Researcher: The target is a putative enoyl-CoA hydratase 1 from Gordonia insulae: MRHYGIVRQEKSLVPPLLVAGRARAAGRISAAEGLWAVSGVRVFEDLDDLVSSVGVVLGPTPWRRIDAQAIAGFASAVAPAQRFTRVVGHEYDLVSPDFLLSLIPGFVAQMRRIRGMRSGVNYGVDRVVYPSVVHVGDRVRARSTLAAVDWTGPASVALVASTDVEVCSDDEATTDGCRVALRGNLLSRIYC

The starting minibinder is: MEKMKTYVVDITSNGKKPKMEVEVPADIDDEEAQRKAGILAAESFKASGLDMENAKIEVSVKD

Predicted starting complex, target first:
């Protein structure tokens, strides 16, 4: 039985799309098939395209494993803040919230590209919370929704991306077992 | 080190022409890579509310 109802699929009218049409009938992209993960970057052709795309879902990004070397490198760059994180209880293998936040620019680059962009500014973040802890060795990925895109000038916009960073441990192979590690709004200014 | 190959997925539906670029490891068979790219893009656009029943999906290699 399929999801919430029976949906009959029709083939695409373009021959190369028979692969996609056939896949709609036969399969889905699974976490197991993501061993050499396929990632998609949404391409917005210009600011008008971006403004008309409020509500668009971006990602999820490929899973990224958080390894000890990355944590050590971050700690080396930002001590002593990282030292405080390490000394609390059984947090010796914990990934700091600040490290998670530092991954965001990389995740954004994996989710979208805006043609004609001269510059993008990380203007701020809003109401960032960390509902679940992350341990070294866990996998993380990001997903965003374009919550708002507003003109700020003839060639510039303010962009709000409602964003989750998900975390899944090595023992949890399905997306149903994943938790939200970071939730917040990413505030950007895009100039073309 | 790890070489990647980029596929461009162009979808046309109800006058909209969304586009996605999908990176796949270069050692994956082209037919398999195009299939995965098309599926990933279609699922993403469906999640964004695009009508996929009558969509035209075209996958090509980005040099």
């Amino acid at each position: 039985m399929r999801h919430y109802g029976i949906v009959r699929q029709e083939k695409s009218l373009v021959p190369p799309l028979l692969v996609a049409g056939r896949a709609r009938a036969a399969g889905r992209i699974s976490a197991a098939e993501g061993l050499w993960a396929v990632s998609g970057v949404r391409v917005f052709e210009d600011l008008d395209d971006l403004v008309s795309s409020v509500g668009v879902v971006l990602g999820p990004t490929p899973w990224r494993r958080i390894d000890a070397q990355a944590i050590a490198g971050f700690a080396s760059a930002v001590a002593p803040a990282q030292r405080f994180t390490r000394v609390v209880g059984h947090e010796y293998d914990l990934v700091s919230p600040d490290f998670l936040l530092s991954l965001i620019p990389g995740f954004v680059a994996q989710m979208r590209r805006i043609r004609g962009m001269r510059s993008g500014v990380n203007y701020g973040v809003d109401r960032v919370v960390y509902p679940s802890v992350v341990h070294v060795g866990d996998r993380v990925r990001a997903r965003s929704t374009l919550a708002a895109v507003d003109w700020t000038g003839p060639a510039s916009v303010a962009l709000v991306a409602s964003t989750d960073v998900e975390v899944c441990s090595d023992d949890e192979a399905t997306t149903d077992g994943c938790r939200v590690a970071l939730r917040g709004n990413l505030l950007s200014r895009i100039y073309c | 080190m790890e070489k990647m190959k980029t596929y461009v997925v162009d979808i046309t539906s109800n006058g909209k022409k969304p586009k996605m670029e999908v990176e796949v490891p270069a050692d994956i068979d082209d037919e398999e890579a195009q299939r995965k790219a098309g599926i990933l893009a279609a699922e993403s656009f469906k999640a964004s509310g695009l009508d996929m029943e009558n969509a035209k999906i075209e996958v090509s290699v980005k040099d």

Modeller: Every structure and effect here comes from prediction, with nothing measured in a lab.

Researcher: The first round makes K56->V + I57->Q in the binder's third strand. What happens?

Modeller: Predicted affinity is about the same, so the starting design remains the reference. Binder K56 rests on target L13, a contact the shorter valine loses. Position 57 goes from grazing target S12 and V14 to grazing I6, V7 and Q9. The binder repositions and its L40 leaves target I29, apparently at little net cost.

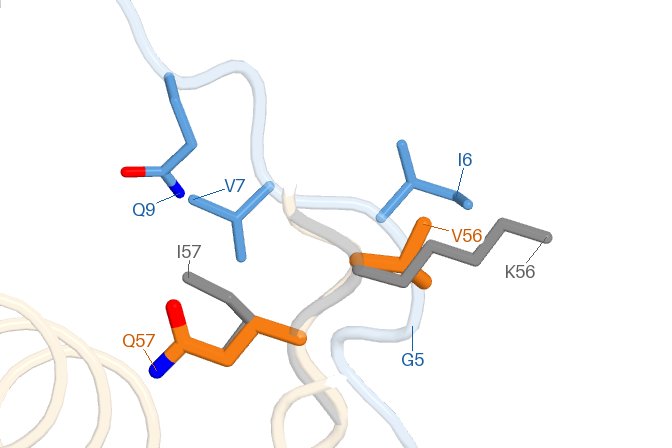
K56->V + I57->Q near target I6, V7 and Q9, with old side chains gray, new ones orange and target residues blue. Throughout, dashed lines are the polar contacts of just the one model drawn; a bond that most other predictions lack is treated as absent in the text.

Researcher: What about R35->E + E58->Q?

Modeller: The pair performs much like the reference in silico and is not kept. Reversing the charge at helix position 35 brings only a faint touch on target V19, and strand position 58 has no lasting contact either way. Binder P25 and L40 come away from target W36 and I29, respectively, which suggests those contacts are dispensable.

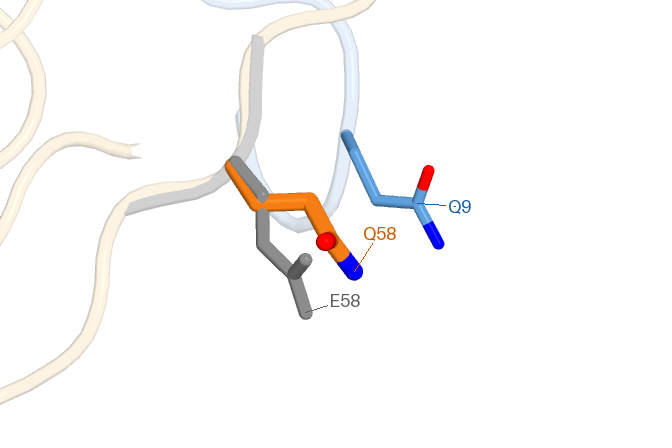
The E58->Q substitution near target Q9.

Researcher: And K19->N, in the second strand?

Modeller: That is expected to be a weaker binder, so lysine stays. Binder K19 forms a backbone hydrogen bond with target V43 and lies against V43 and E45, though it is also near the positive R115. Asparagine is shorter and neutral, and may lose useful reach and charge. The variant has no reliable placement on the target, so its contacts cannot confirm this.

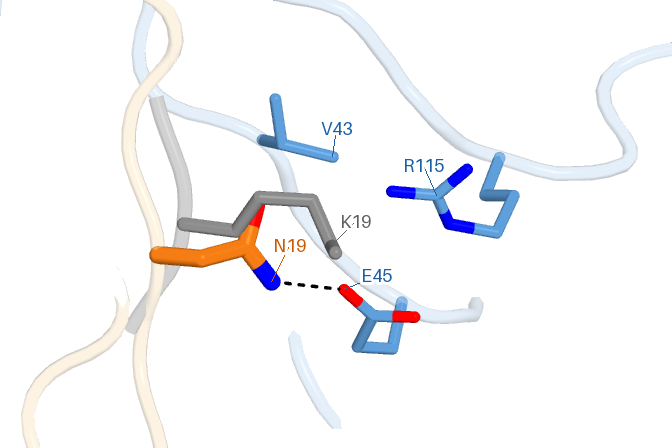
K19->N with target V43, E45 and R115.

Researcher: How does E23->N + L40->Y fare?

Modeller: Predicted affinity rises sharply, and this becomes the reference. Binder position 23, in the second strand, keeps its backbone hydrogen bond to target S39 while shedding a negative charge. On the helix, Y40 covers target V38 and S39 as leucine did, but no longer meets I29, and binder K36 leaves target W36. A broad aromatic ring may suit the adjusted pose, but the contacts do not explain so large a gain, and neither substitution can be credited alone.

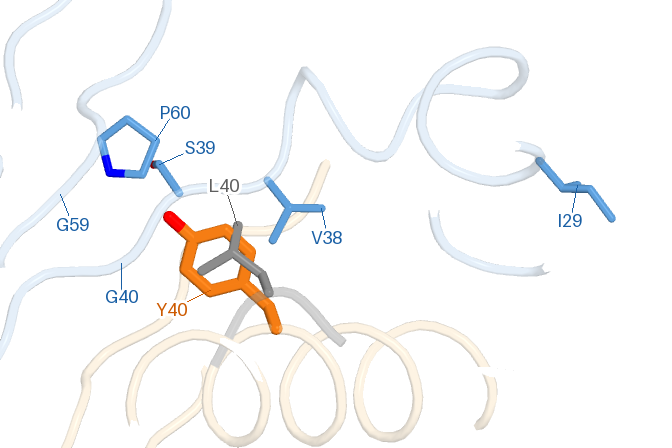
L40->Y with target I29, V38, S39 and G40.

Researcher: What does E58->L do?

Modeller: It makes no real difference to predicted affinity and is dropped. The binder's glutamate only brushes target K11, and leucine only brushes G5 and I6. A hydrophobic side chain probably gains little where so little of it is buried.

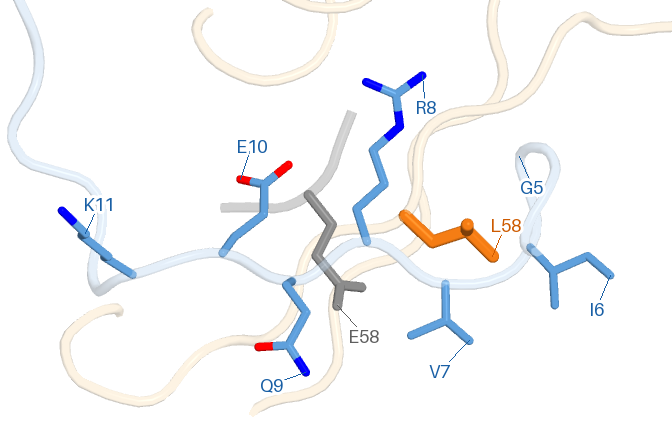
E58->L near target G5, I6 and K11.

Researcher: Next is S48->Y, on the helix.

Modeller: It underperforms badly in silico, so serine stays. Binder S48 sits against target V56 and hydrogen-bonds to the backbone of V57. Tyrosine also makes both contacts and adds packing on V57, but the binder shifts. Perhaps a small side chain lets the helix settle closer. An extra contact does not guarantee a better design.

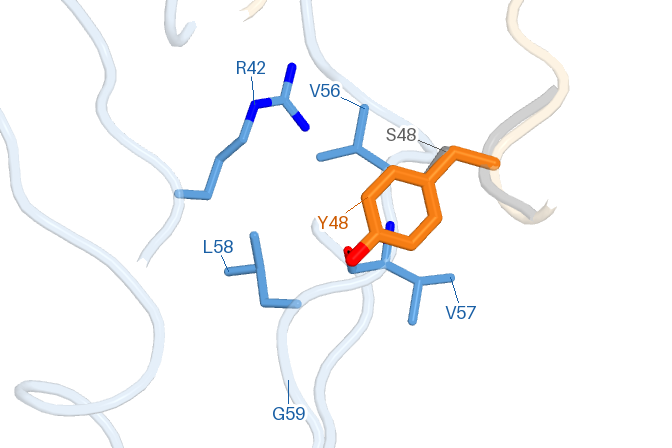
S48->Y with target R42, V56 and V57.

Researcher: What about reversing a loop charge with E53->K?

Modeller: Predicted affinity holds level, and the reference stands. Neither side chain at binder position 53 makes a persistent contact, so its charge probably matters little to the target.

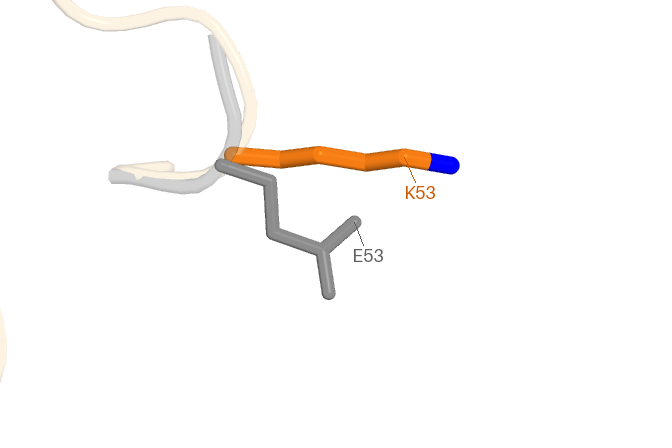
E53->K, with no target residue close enough to show.

Researcher: And N23->D + F45->Y?

Modeller: Together they are expected to hurt, and neither is kept. Binder D23 retains the backbone bond to target S39. On the helix, Y45 lies against target R42 as phenylalanine does and adds a hydrogen bond to it. Binder V24, Y40 and M52 also gain contacts, so the loss is not evident from the interface. Restoring a negative charge at 23 could be responsible, but the tyrosine could be too.

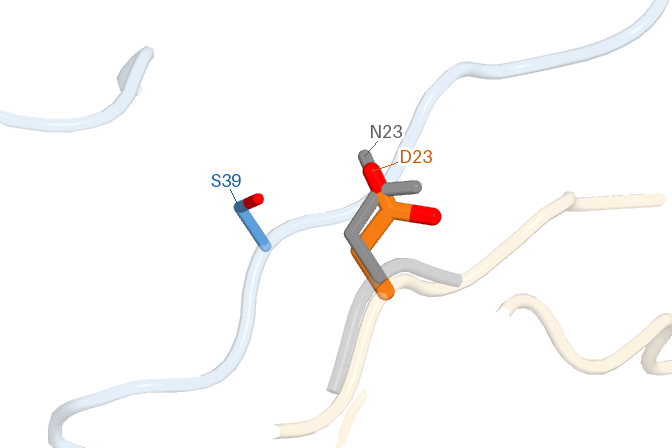
The N23->D substitution beside target S39.

Researcher: Does E58->K change anything?

Modeller: It is expected to bind about as well as the reference, which stays. The binder loses its glancing contact with target K11 and gains nothing steady. Acidic, hydrophobic and basic side chains all fare alike at 58, as fits a position on the fringe.

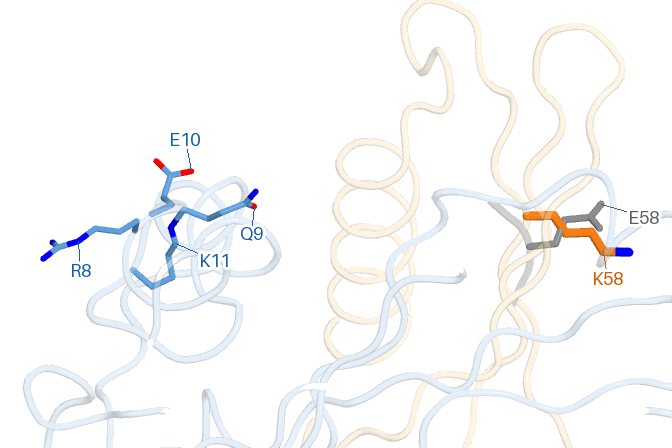
E58->K near target R8, Q9, E10 and K11.

Researcher: How about S44->G + M52->R?

Modeller: Predicted affinity falls steeply, and both are discarded. Binder S44 skims target V57, which glycine does not, and loop position 52 has no stable contact before or after. Those small differences do not account for the drop. Glycine can destabilize a helix, and arginine might disturb the binder's own packing, but the two effects cannot be separated here.

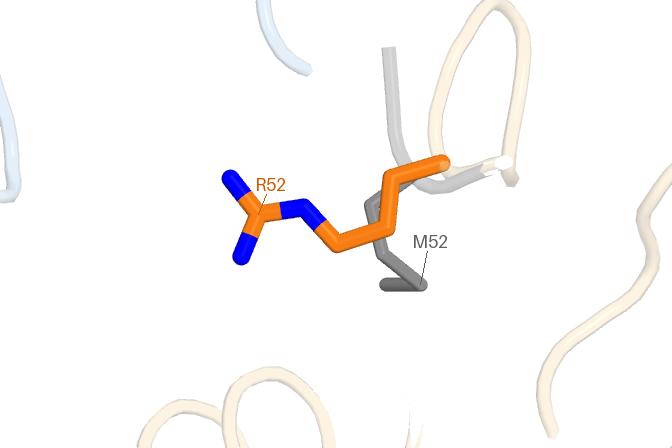
The M52->R substitution, with no target residue near enough to show.

Researcher: What comes of N54->D, in that same loop?

Modeller: The effect is neutral in silico, so asparagine stays. Binder N54 has no regular partner, and aspartate just reaches target E10 and K11. Such light contact with residues of opposite charges plausibly adds up to little.

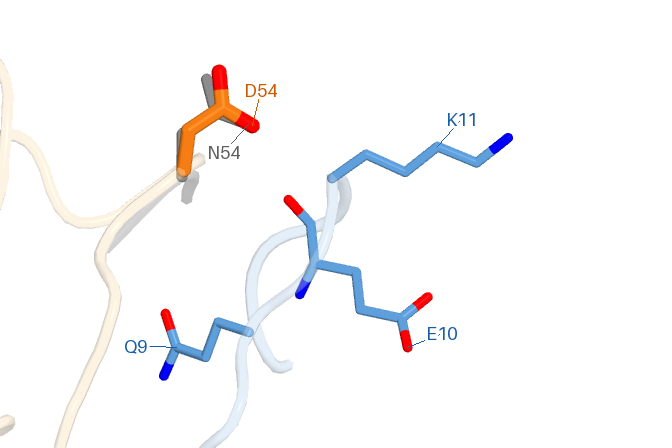
N54->D near target Q9, E10 and K11.

Researcher: And A47->E, on the helix?

Modeller: This outperforms the reference in silico and replaces it. Binder A47 hardly reaches target V57, whereas glutamate packs against it. The likely benefit is length: glutamate's methylene groups can lie on the valine while its charged tip stays exposed to water.

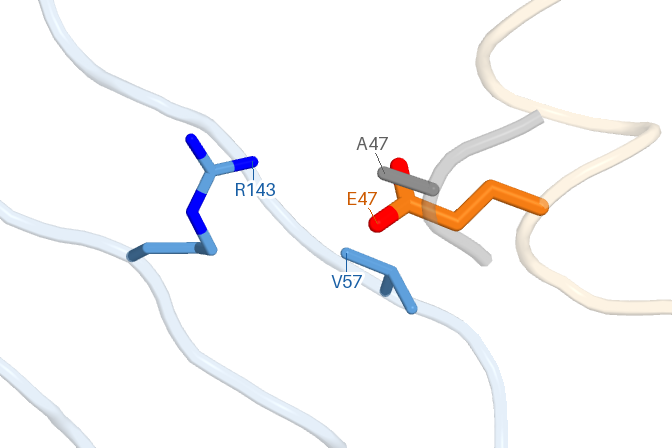
A47->E with target V57 and R143.

Researcher: What about M4->Y, in the first strand?

Modeller: Predicted affinity is essentially unchanged, and methionine stays. Either side chain at binder position 4 only grazes target A37, so the ring seems to find no additional surface to cover.

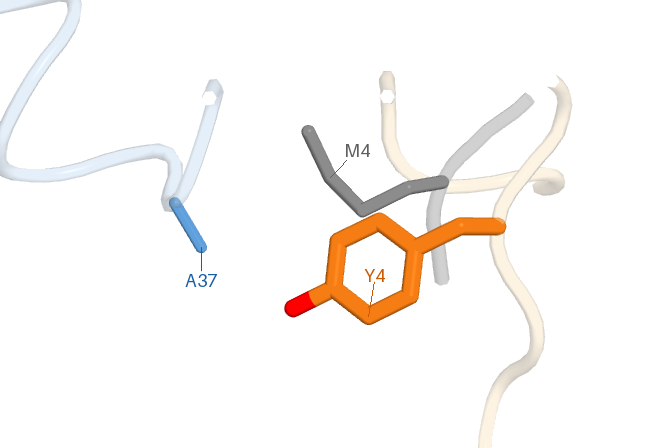
M4->Y beside target A37.

Researcher: How does K19->H compare?

Modeller: It is expected to be a much weaker binder and is set aside. In the current reference, binder K19 forms a salt bridge with target E45. Histidine preserves the backbone bond and packing with target V43, but offers E45 only a hydrogen bond. A new bond from binder Y40 to the backbone of target G40 does not compensate. Taken with the asparagine result, this suggests that position 19 needs a long, positively charged side chain.

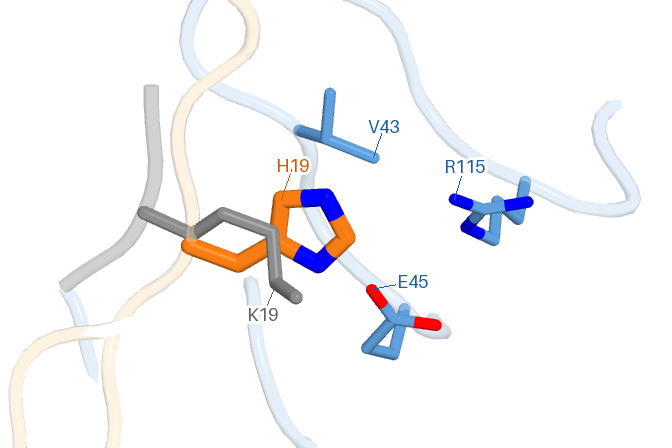
K19->H with target V43, E45 and R115.

Researcher: Then N23->D + E47->F?

Modeller: Predicted affinity is far lower, so the reference is unchanged. Binder D23 still bonds to the backbone of target S39, and F47 rests on target V57 as glutamate does. Binder K19 gains packing on target E45, and binder A42 and M52 on target Y4, so no lost contact explains it. Both pairs containing N23->D do poorly, which casts suspicion on aspartate, but it has not been tested alone.

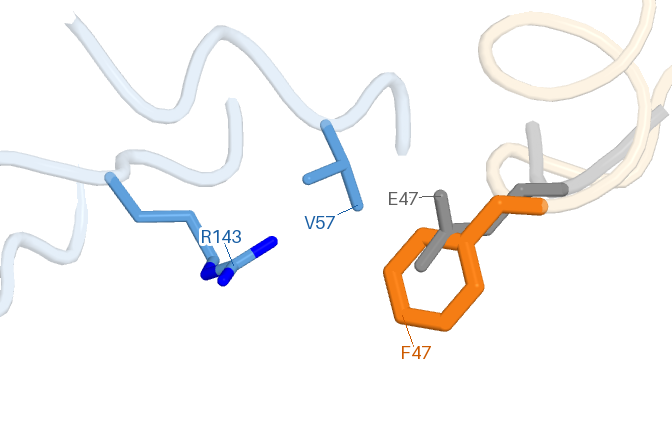
The E47->F substitution with target V57 and R143.

Researcher: What does F45->D do?

Modeller: It is expected to help, and it is carried into the reference. Binder F45 leans on target R42, while aspartate forms a salt bridge with it. The neighboring binder S44 also gains a hydrogen bond to R42. This arginine appears better served by an opposite charge and a polar partner than by a phenyl ring.

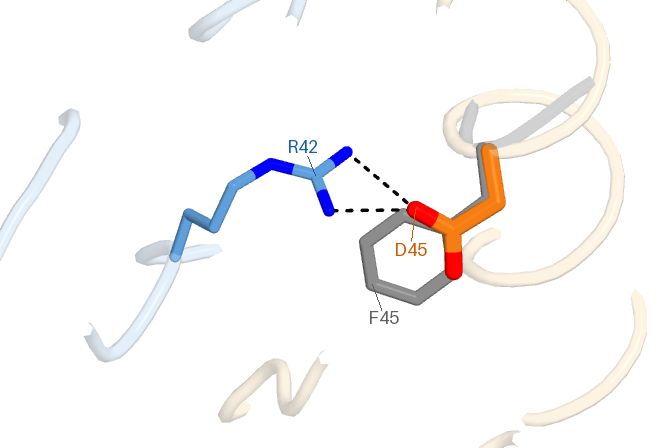
F45->D beside target R42.

Researcher: And Y40->D, further back along the helix?

Modeller: That is expected to hurt severely, so tyrosine stays. Binder Y40 covers target V38 and S39, and with aspartate no dependable pose emerges. A short, charged side chain probably cannot replace that packing, and would be costly to bury against a valine.

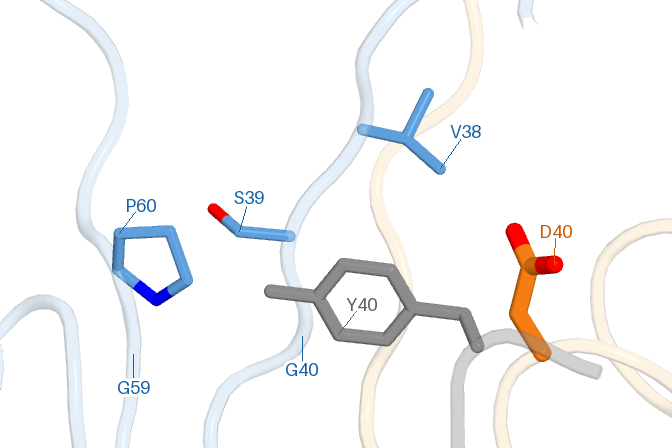
Y40->D with target V38, S39 and G40.

Researcher: What about M20->R, in the second strand?

Modeller: It underperforms in silico and is not adopted. Binder M20 lies on target G40 and R42. Arginine still contacts R42 and adds a hydrogen bond to the backbone of target V57, but it brings two positive charges together. Binder S44 and D45 both lose their bonds to R42, so the substitution likely disrupts that polar cluster.

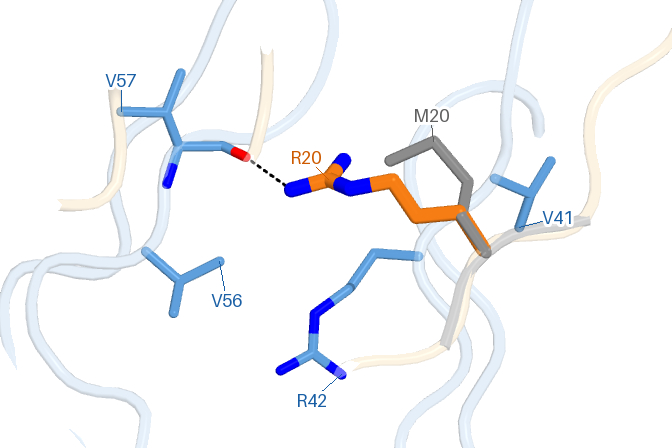
M20->R with target V41, R42, V56 and V57.

Researcher: Which design is best overall?

Modeller: The one carrying E23->N + L40->Y + F45->D + A47->E. Its predicted affinity is far higher than the starting design's, and its interface is modelled with confidence.

Its sequence is: MEKMKTYVVDITSNGKKPKMEVNVPADIDDEEAQRKAGIYAAESDKESGLDMENAKIEVSVKD

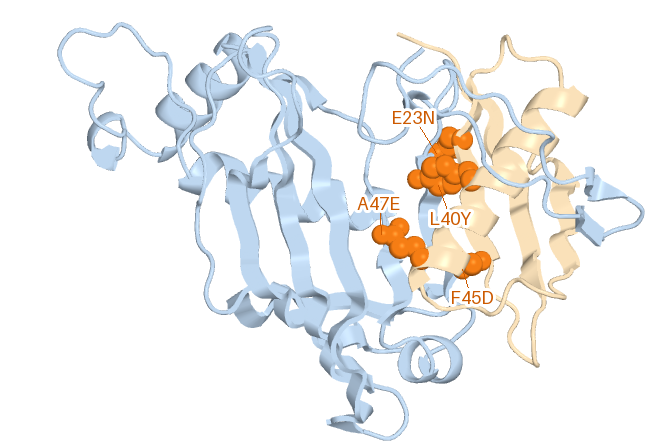
The whole final complex, with the target pale blue, the binder pale orange and the side chains that differ from the start as orange spheres.

Researcher: So what does this target want from a binder?

Modeller: The predictions favor a strand that pairs with the target's own, with a helix alongside. Binder positions 19, 21 and 23 make backbone hydrogen bonds to target V43, V41 and S39. Their side chains matter too: lysine at 19 bridges to target E45, and glutamate at 21, never varied, bridges to target R113. Asparagine at 23 is favored, though only as part of a pair. Binder position 20 does better with neutral methionine than with arginine against target G40 and R42.

On the binder's helix, the predictions favor a large, uncharged side chain at 40 over target V38 and S39, and serine at 44 with aspartate at 45 to engage target R42. Glutamate at 47 is long enough to reach target V57, while a small serine at 48 fits against target V56 and bonds to the backbone of V57.

They disfavor losing the lysine at binder position 19, placing a positive charge beside target R42, putting aspartate at 40 or adding a bulky ring at 48. Aspartate at 23, tyrosine at 45, phenylalanine at 47, glycine at 44 and arginine at 52 are suspect, but appear only in pairs. The substitutions tried at peripheral binder positions 4, 35, 53, 54 and 56 to 58 leave predicted affinity about where it was.